Client: My target is the CTCK domain of Xenopus tropicalis Cerberus: CKTLPFTQNIVHENCDRMVIQNNLCFGKCISLHVPNQQDRRNTCAHCLPSKFTLNHLALNCTGSNNVVKVVMMVEECACEAHKNN

My starting design is an antibody Fv: VH: DVQLQESGPSLVKPSQTLSLTCSVTGDSITSGLWSWIRKFPGNRLEYMGYVRDDGSTNYNPSLKSRISITRDTSKNQYYLDLNSVTTEDTATYYCANDNRFYWGQGTLVTVSA VL: DIVLTQSPATLSVTPGNSVSLSCRASQSVLIMFHWYQQKSHESPRLLIKAASFLESGIPSRFSGSGSGTDFTLSINSVETEDFGMYFCQQSLIPPFTFGGGTKLEIK

This is the structural model for those sequences.
Amino acid sequence: CKTLPFTQNIVHENCDRMVIQNNLCFGKCISLHVPNQQDRRNTCAHCLPSKFTLNHLALNCTGSNNVVKVVMMVEECACEAHKNN
Amino acid sequence: DVQLQESGPSLVKPSQTLSLTCSVTGDSITSGLWSWIRKFPGNRLEYMGYVRDDGSTNYNPSLKSRISITRDTSKNQYYLDLNSVTTEDTATYYCANDNRFYWGQGTLVTVSA
Amino acid sequence: DIVLTQSPATLSVTPGNSVSLSCRASQSVLIMFHWYQQKSHESPRLLIKAASFLESGIPSRFSGSGSGTDFTLSINSVETEDFGMYFCQQSLIPPFTFGGGTKLEIK
């Protein structure tokens, strides 16, 4: 489980498209199943953001320059060891 | 390590301007949204406004005619000016960063005659 | 402005029991929604960011859920250190408003 860089298009109706560099989370995580047990340790891990910031992007729009999009900027990914309820 | 530290007077007279400084270490104020937030007696939080990376500001409409948030990037500091204060402006004032969720320790400002 | 309505205003609980705190936004904030704990004379402590992401260093008994307008903070098996004020905040549309708070107190 790791970050993978990608180019992200930020779109909004009547605004110029904004192109940013971000990361997605990619990779394998293990799943755990303990047979014959009703324990919350039976989980499936997911590759998810573990560290991120928020970026407030100002889009250039017709009629108004006040459109701001908030985007999660992923910095690290990890297999989230799971909650089962 | 990033630290935000509020400084300024703890007592201000009514009708005067409340002026506070946030000193930032460990990160540059030229990136992100840098805000002021206050907590009133009675545990109510009010978001006052921010100055962002391009120098533009956004103010809570309830304060729009009285508030100014400015910065000095060479000192890595940003400032709150609140004009024409009353006793209702008595609060603990915090500086904060909205992108990474940093908070200062807060400074109590009392407005009294 | 987006109004955040927290309920209940006060929640009394015996340590060891589990609780849920509610916050409802007047319009969708997607997942740009955060939970803070604040004890007397301290700065707000971030617990949950972006609705469900547990902040580093926060005990796993805290969890967040919801999106859009309805959000929940859950504390599984409340400990004595958990008593205090809890605030929600939205960060989608400025001003980035806070809820009125929920006081968690010992029963």
């Amino acid at each position: 489980c790791k970050t993978l860089p990608f180019t992200q298009n930020i779109v909004h109706e009547n605004c110029d498209r904004m192109v940013i560099q971000n990361n997605l989370c990619f990779g394998k995580c293990i799943s755990l199943h303990v047979p014959n047990q009703q324990d919350r340790r039976n989980t499936c891990a997911h590759c998810l953001p573990s560290k991120f910031t928020l970026n407030h992007l100002a889009l250039n729009c017709t009629g108004s320059n006040n459109v701001v999009k908030v985007v999660m900027m992923v910095e690290e990914c990890a297999c989230e060891a799971h909650k089962n309820n | 390590d990033v630290q935000l530290q509020e400084s300024g007077p703890s007592l201000v007279k009514p009708s005067q301007t409340l002026s506070l400084t946030c000193s930032v270490t460990g990160d540059s104020i030229t990136s992100g949204l840098w805000s002021w937030i206050r907590k009133f007696p009675g545990n109510r939080l009010e978001y006052m406004g921010y100055v962002r990376d391009d120098g533009s500001t956004n103010y809570n409409p309830s304060l729009k005619s009285r508030i100014s948030i400015t910065r000095d990037t060479s000192k890595n500091q940003y400032y709150l000016d609140l004009n024409s204060v009353t006793t209702e402006d008595t609060a603990t004032y915090y500086c904060a960063n909205d992108n990474r969720f940093y908070w200062g320790q807060g400074t109590l400002v009392t407005v009294s005659a | 402005d987006i109004v955040l309505t927290q309920s209940p205003a006060t929640l009394s609980v015996t340590p060891g029991n589990s609780v849920s705190l509610s916050c409802r936004a007047s319009q969708s904030v997607l997942i740009m929604f955060h939970w803070y704990q604040q004890k007397s004379h301290e700065s707000p402590r971030l617990l949950i960011k972006a609705a469900s992401f547990l902040e580093s260093g926060i005990p796993s008994r805290f969890s967040g859920s919801g999106s859009g307008t309805d959000f929940t903070l859950s504390i599984n098996s409340v400990e004595t250190e958990d008593f205090g004020m809890y605030f929600c905040q939205q960060s989608l549309i400025p001003p980035f408003t806070f809820g009125g708070g929920t006081k968690l107190e010992i029963k």

How does it sit?

Consultant: All structures and outcomes here are computed, with no measurements behind them. Numbering is sequential along each chain, and I mark antibody residues heavy or light.

Light Lys49, Ala50 and Phe53 gather around target Phe52, while light Met32 and Leu92 meet target Val70. The heavy loops lie along target Thr53, Leu54 and His56, and heavy Arg100 forms a salt bridge with target Glu75.

Client: Light Leu92 rests against target Val70. Should I prioritize light Leu92Phe?

Consultant: No particular reason to; predicted binding is about the same. The ring only grazes that valine, so its bulk seems to add nothing here.

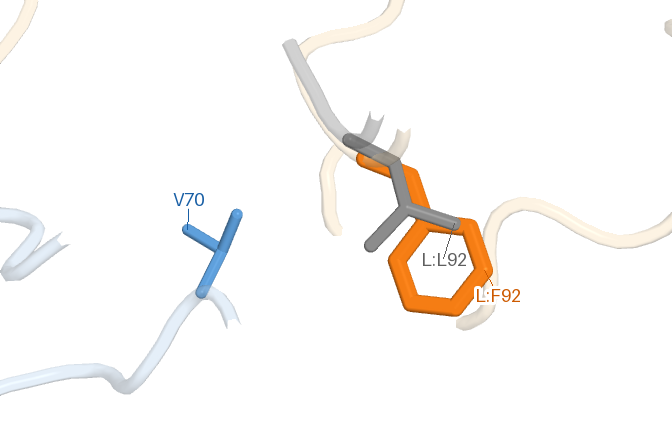
Light Leu92Phe beside target Val70, with the old side chain gray, the new one orange and target residues blue. Each close-up shows one of several predicted models, with close polar atoms joined by dashes; the description keeps to bonds found in a majority of the models.

Client: Heavy Phe101 touches target Leu54, and light Ala50 touches target Phe52. Would dropping heavy Phe101Thr/light Ala50Ser mean missing a better binder?

Consultant: No, drop it; predicted binding declines. No reliable pose emerges. Both swaps put hydroxyls at hydrophobic contacts, and either could be responsible.

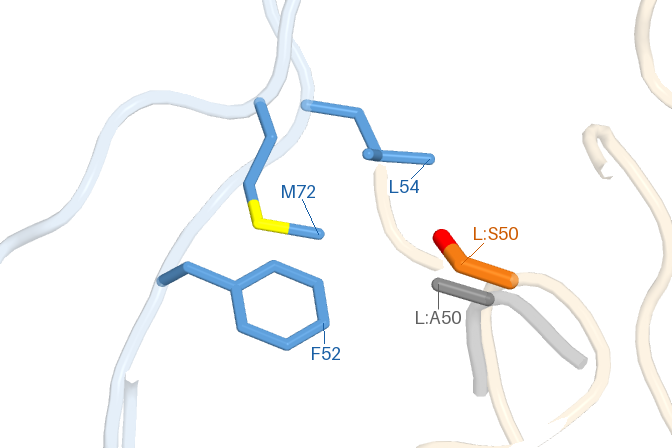
Light Ala50Ser, laid onto the parent's pose, with target Phe52, Leu54 and Met72.

Client: Light Met32 contacts target Leu54 and Val70. Does light Met32Ile weaken binding?

Consultant: No, predicted binding is far stronger, and this becomes the parent. Isoleucine keeps only the Val70 contact. Target His56 gains a hydrogen bond from the light Ser91 backbone and loses light Phe96. A shorter, stiffer side chain may help the neighboring loop settle.

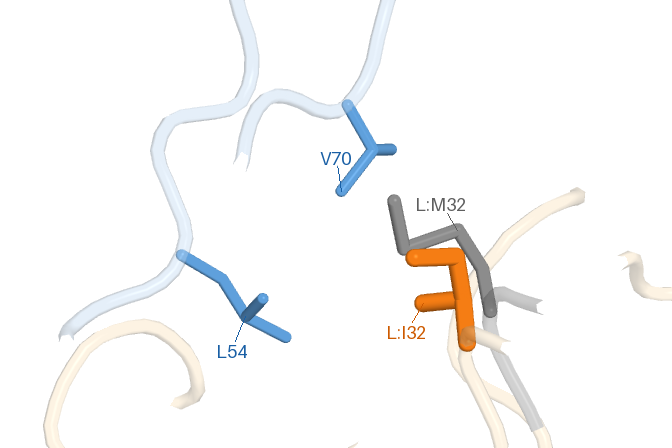
Light Met32Ile with target Leu54 and Val70.

Client: Should I prioritize heavy Phe101Ile, replacing the ring against target Leu54?

Consultant: No, predicted binding falls sharply, and the placement becomes uncertain. Isoleucine is also hydrophobic, so the ring's shape or reach probably matters.

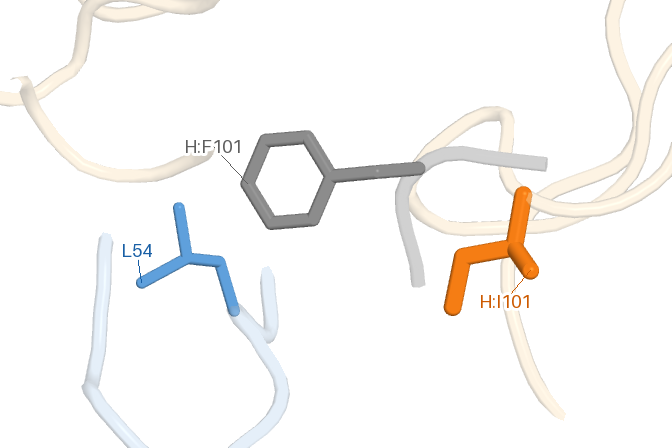
Heavy Phe101Ile with target Leu54.

Client: Light Phe53 covers target Pro49, Phe52 and Met72. Would I miss a better binder by dropping light Phe53Tyr?

Consultant: No, it is expected to bind about the same. Tyrosine covers the same residues, although light Lys49 loses a hydrogen bond to the target Phe52 backbone. Keeping the ring seems sufficient.

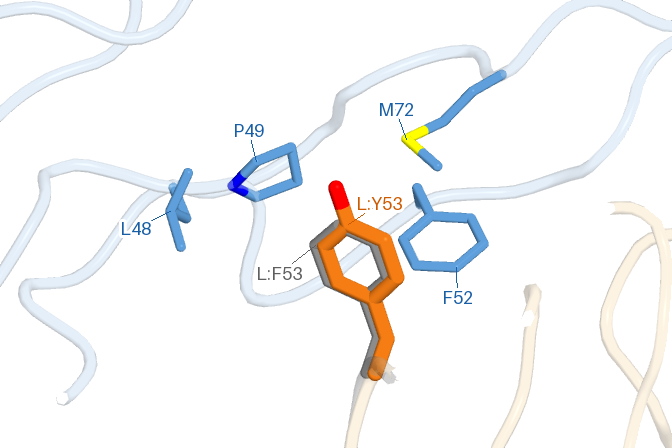
Light Phe53Tyr with target Leu48, Pro49, Phe52 and Met72.

Client: Heavy Asn99 hydrogen-bonds to the target Leu54 backbone, and the light Ser91 backbone to target His56. Does heavy Asn99Leu/light Ser91Val weaken binding?

Consultant: Yes, it is predicted to be far weaker, with no dependable pose. Leucine cannot make asparagine's side-chain hydrogen bonds, and valine might crowd its loop, but this trial cannot separate the two.

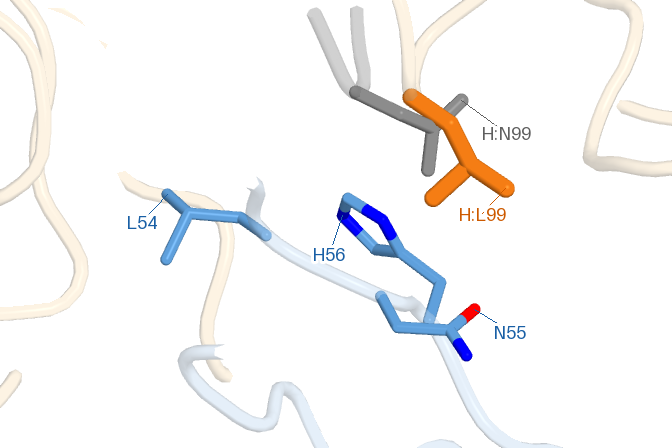
Heavy Asn99Leu with target Leu54, Asn55 and His56.

Client: Should I prioritize light Phe53Leu, at the ring covering target Pro49, Phe52 and Met72?

Consultant: No, modelled binding falls. Leucine trades target Met72 for Leu48. Heavy Asn99 and Phe101 gain contacts, but light Lys49 and Ser91 lose hydrogen bonds. A flat ring probably fits this patch better.

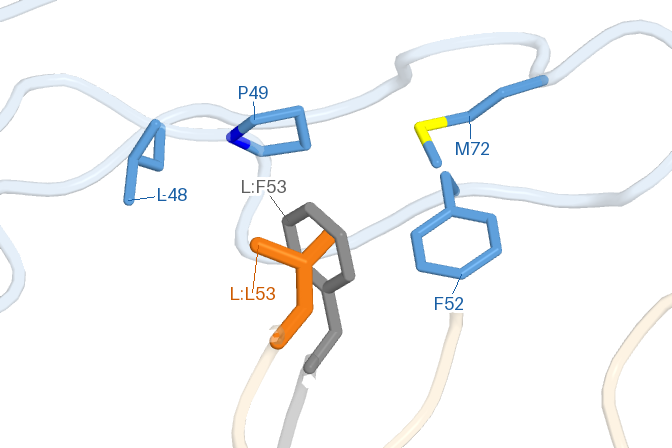
Light Phe53Leu with target Leu48, Pro49, Phe52 and Met72.

Client: Heavy Arg52 hydrogen-bonds to the target His56 backbone. Would skipping heavy Arg52Leu cost me a better binder?

Consultant: No, skip it; predicted binding declines steeply. The antibody cannot be placed with confidence, plausibly because leucine lacks arginine's reach and hydrogen-bond donors.

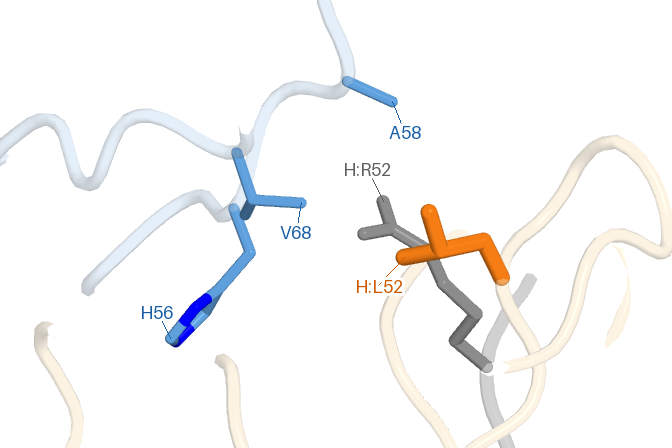
Heavy Arg52Leu with target His56, Ala58 and Val68.

Client: The light Ser91 backbone bonds to target His56, and light Leu92 started out against target Val70. Does light Ser91Tyr/Leu92Phe make a weaker binder?

Consultant: No, a stronger one by prediction, and it becomes the parent. The pose shifts. Light Tyr91 lies against target Leu54, His56 and Val70 and hydrogen-bonds to the histidine. Light Phe92 meets target Lys69 and pairs backbones with target Val70.

Heavy Tyr50 and light Ile93 and Pro94 gain contacts, while heavy Asn99 loses its bonds to target Leu54 and heavy Arg100 leaves target Thr53. Light Leu92Phe was neutral earlier, which suggests the tyrosine matters, but the two may work together.

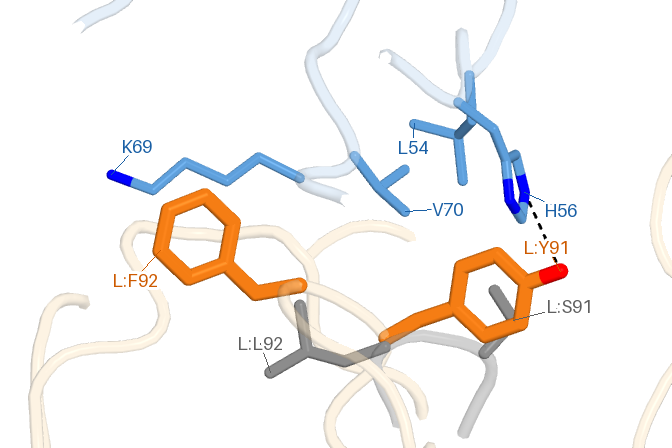
Light Ser91Tyr/Leu92Phe with target Leu54, His56, Lys69 and Val70.

Client: Light Phe53 still spans target Pro49, Phe52 and Met72. Does light Phe53Val deserve priority?

Consultant: No, computed binding falls. Valine reaches only target Phe52 and appears too short to cover the patch.

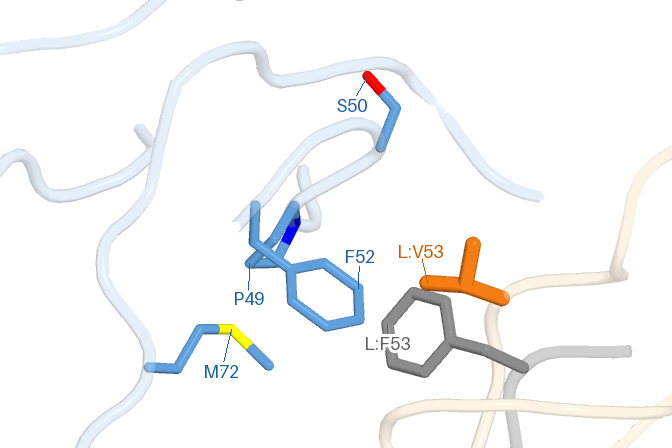
Light Phe53Val with target Pro49, Ser50, Phe52 and Met72.

Client: Heavy Tyr50 now presses against target His56 and hydrogen-bonds to it. Would dropping heavy Tyr50Thr mean missing an improvement?

Consultant: No, drop it; predicted binding is far weaker. No trustworthy pose remains. Threonine has a hydroxyl too, but probably cannot deliver it that far or replace the ring.

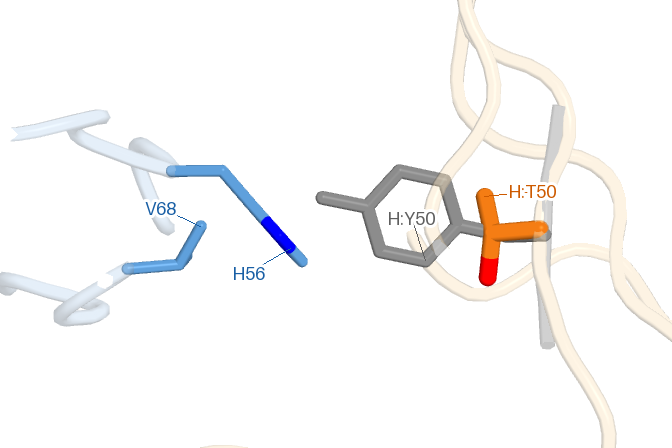
Heavy Tyr50Thr, laid onto the parent's pose, with target His56 and Val68.

Client: Light Ile31 touches target Met72, and light Phe96 touches target His56 and Val70. Does light Ile31Phe/Phe96His weaken binding?

Consultant: Yes, greatly, in the predictions. Light Phe31 keeps the methionine contact, but light His96 hardly reaches either partner, and light Ile93 loses target Lys69. The smaller, more polar histidine is a plausible cause, though neither swap is isolated.

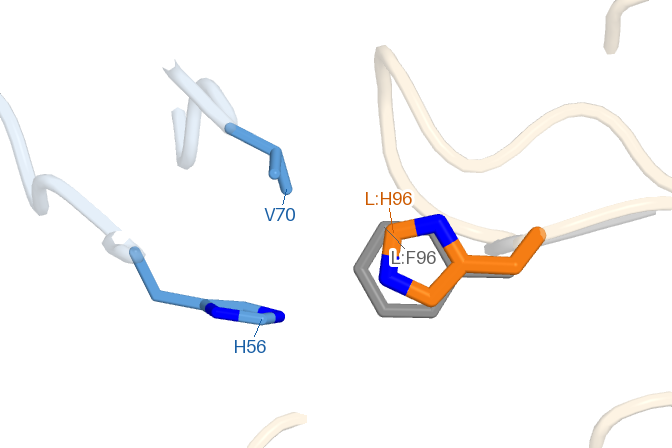
Light Phe96His with target His56 and Val70.

Client: Light Pro94 sits against target Val68. Should I prioritize light Pro94Thr?

Consultant: Yes, predicted binding rises, and this becomes the parent. Threonine keeps the contact and hydrogen-bonds to that valine's backbone through both its own backbone and its side chain. Proline has neither a backbone NH nor a hydroxyl, which likely explains the gain. Light Ile93 also picks up target His12 and Val67, while heavy Tyr50 and light Phe96 no longer rest on target His56.

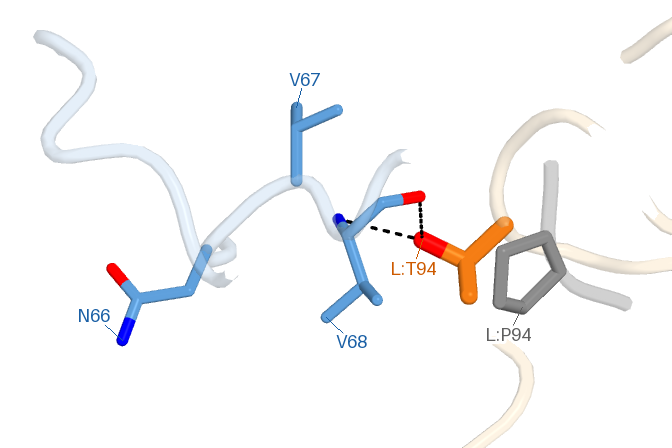
Light Pro94Thr with target Asn66, Val67 and Val68.

Client: The light Ser52 backbone hydrogen-bonds to target Lys83. If I drop light Ser52Gly, do I miss a better binder?

Consultant: No, modelled binding is about the same. Glycine only brushes the lysine, suggesting that bond contributes little.

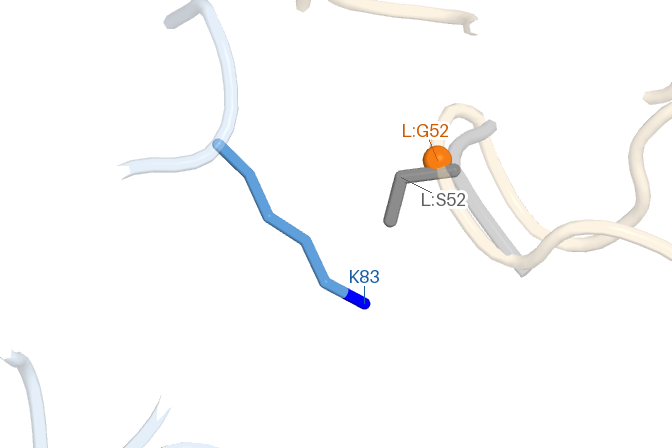
Light Ser52Gly with target Lys83.

Client: Heavy Tyr50 now just skims target Val68, while light Phe53 covers target Pro49, Ser50 and Phe52. Does heavy Tyr50Glu/light Phe53Asp weaken binding?

Consultant: Yes, it is predicted to be far weaker. The glutamate stays marginal, and the aspartate retains only target Phe52. Light Lys49 loses that residue, though heavy Asn58 gains target Val68. A short, charged side chain probably suits the hydrophobic patch poorly, but the glutamate may share the blame.

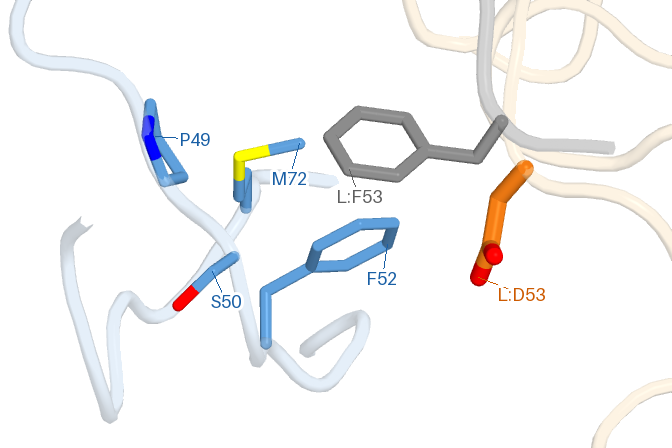
Light Phe53Asp with target Pro49, Ser50, Phe52 and Met72.

Client: Light Phe92 contacts target Lys69 and the Val70 backbone; light Ile93 contacts target His12, Val67 and Lys69. Should I prioritize light Phe92Leu/Ile93Gly?

Consultant: No, expected binding falls sharply, leaving no convincing pose. Both swaps remove contact surface, and glycine may loosen the loop; their separate effects are unknown.

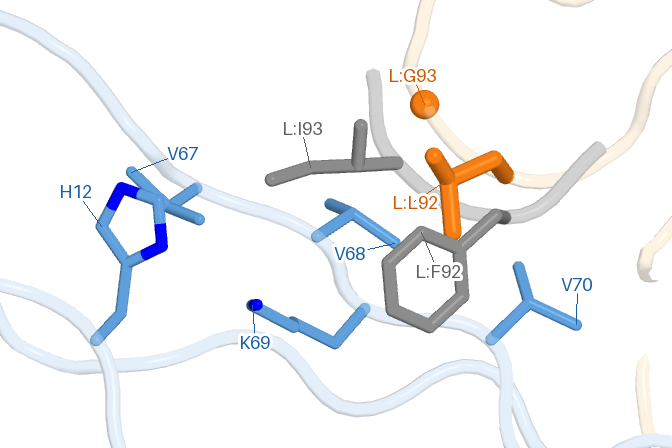
Light Phe92Leu/Ile93Gly with target His12, Val67, Val68, Lys69 and Val70.

Client: The parent retains light Ser52 and its backbone bond to target Lys83. Would dropping light Ser52Arg lose me a better binder?

Consultant: No, predicted binding is about the same. Arginine touches target Leu48, hydrogen-bonds to the target Pro49 backbone and forms a salt bridge with target Glu80. Heavy Thr57 also gains a bond to target Asn66. These added contacts do not explain the flat result.

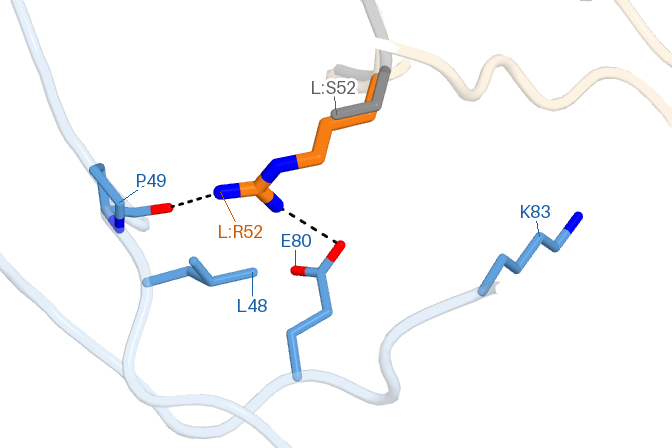
Light Ser52Arg with target Leu48, Pro49, Glu80 and Lys83.

Client: Which design comes out best?

Consultant: The one carrying light Met32Ile/Ser91Tyr/Leu92Phe/Pro94Thr, with the heavy chain unchanged. It is predicted to bind far better than the start, with a confidently modelled interface.

Its sequence is: VH: DVQLQESGPSLVKPSQTLSLTCSVTGDSITSGLWSWIRKFPGNRLEYMGYVRDDGSTNYNPSLKSRISITRDTSKNQYYLDLNSVTTEDTATYYCANDNRFYWGQGTLVTVSA VL: DIVLTQSPATLSVTPGNSVSLSCRASQSVLIIFHWYQQKSHESPRLLIKAASFLESGIPSRFSGSGSGTDFTLSINSVETEDFGMYFCQQYFITPFTFGGGTKLEIK

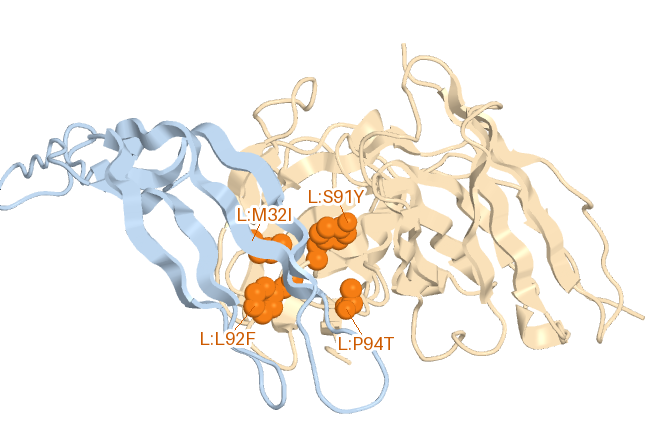
The final complex, with the target pale blue, the binder pale orange and side chains that differ from the start as orange spheres.

Client: What does this target want from a binder?

Consultant: The predictions favor hydrophobic cover over its strands, together with backbone pairing at target Val68 and Val70. The third light loop supplies much of this: Tyr91 offers a ring and a hydrogen bond to target His56, Phe92 and Ile93 provide bulk around target Lys69, Thr94 donates bonds that proline cannot, and Phe96 covers target Val70. They also favor isoleucine over methionine at light 32, and an aromatic ring at light 53 over target Pro49 and Phe52. Light 52 tolerates both glycine and arginine.

They argue against smaller, nonaromatic residues at light 53, and against paired swaps that make hydrophobic contacts polar or trim light 92 and 93. Heavy Tyr50, Arg52 and Phe101 are also worth keeping. None is a main contact in the final pose, yet a single swap at each sharply lowers predicted binding in an earlier parent.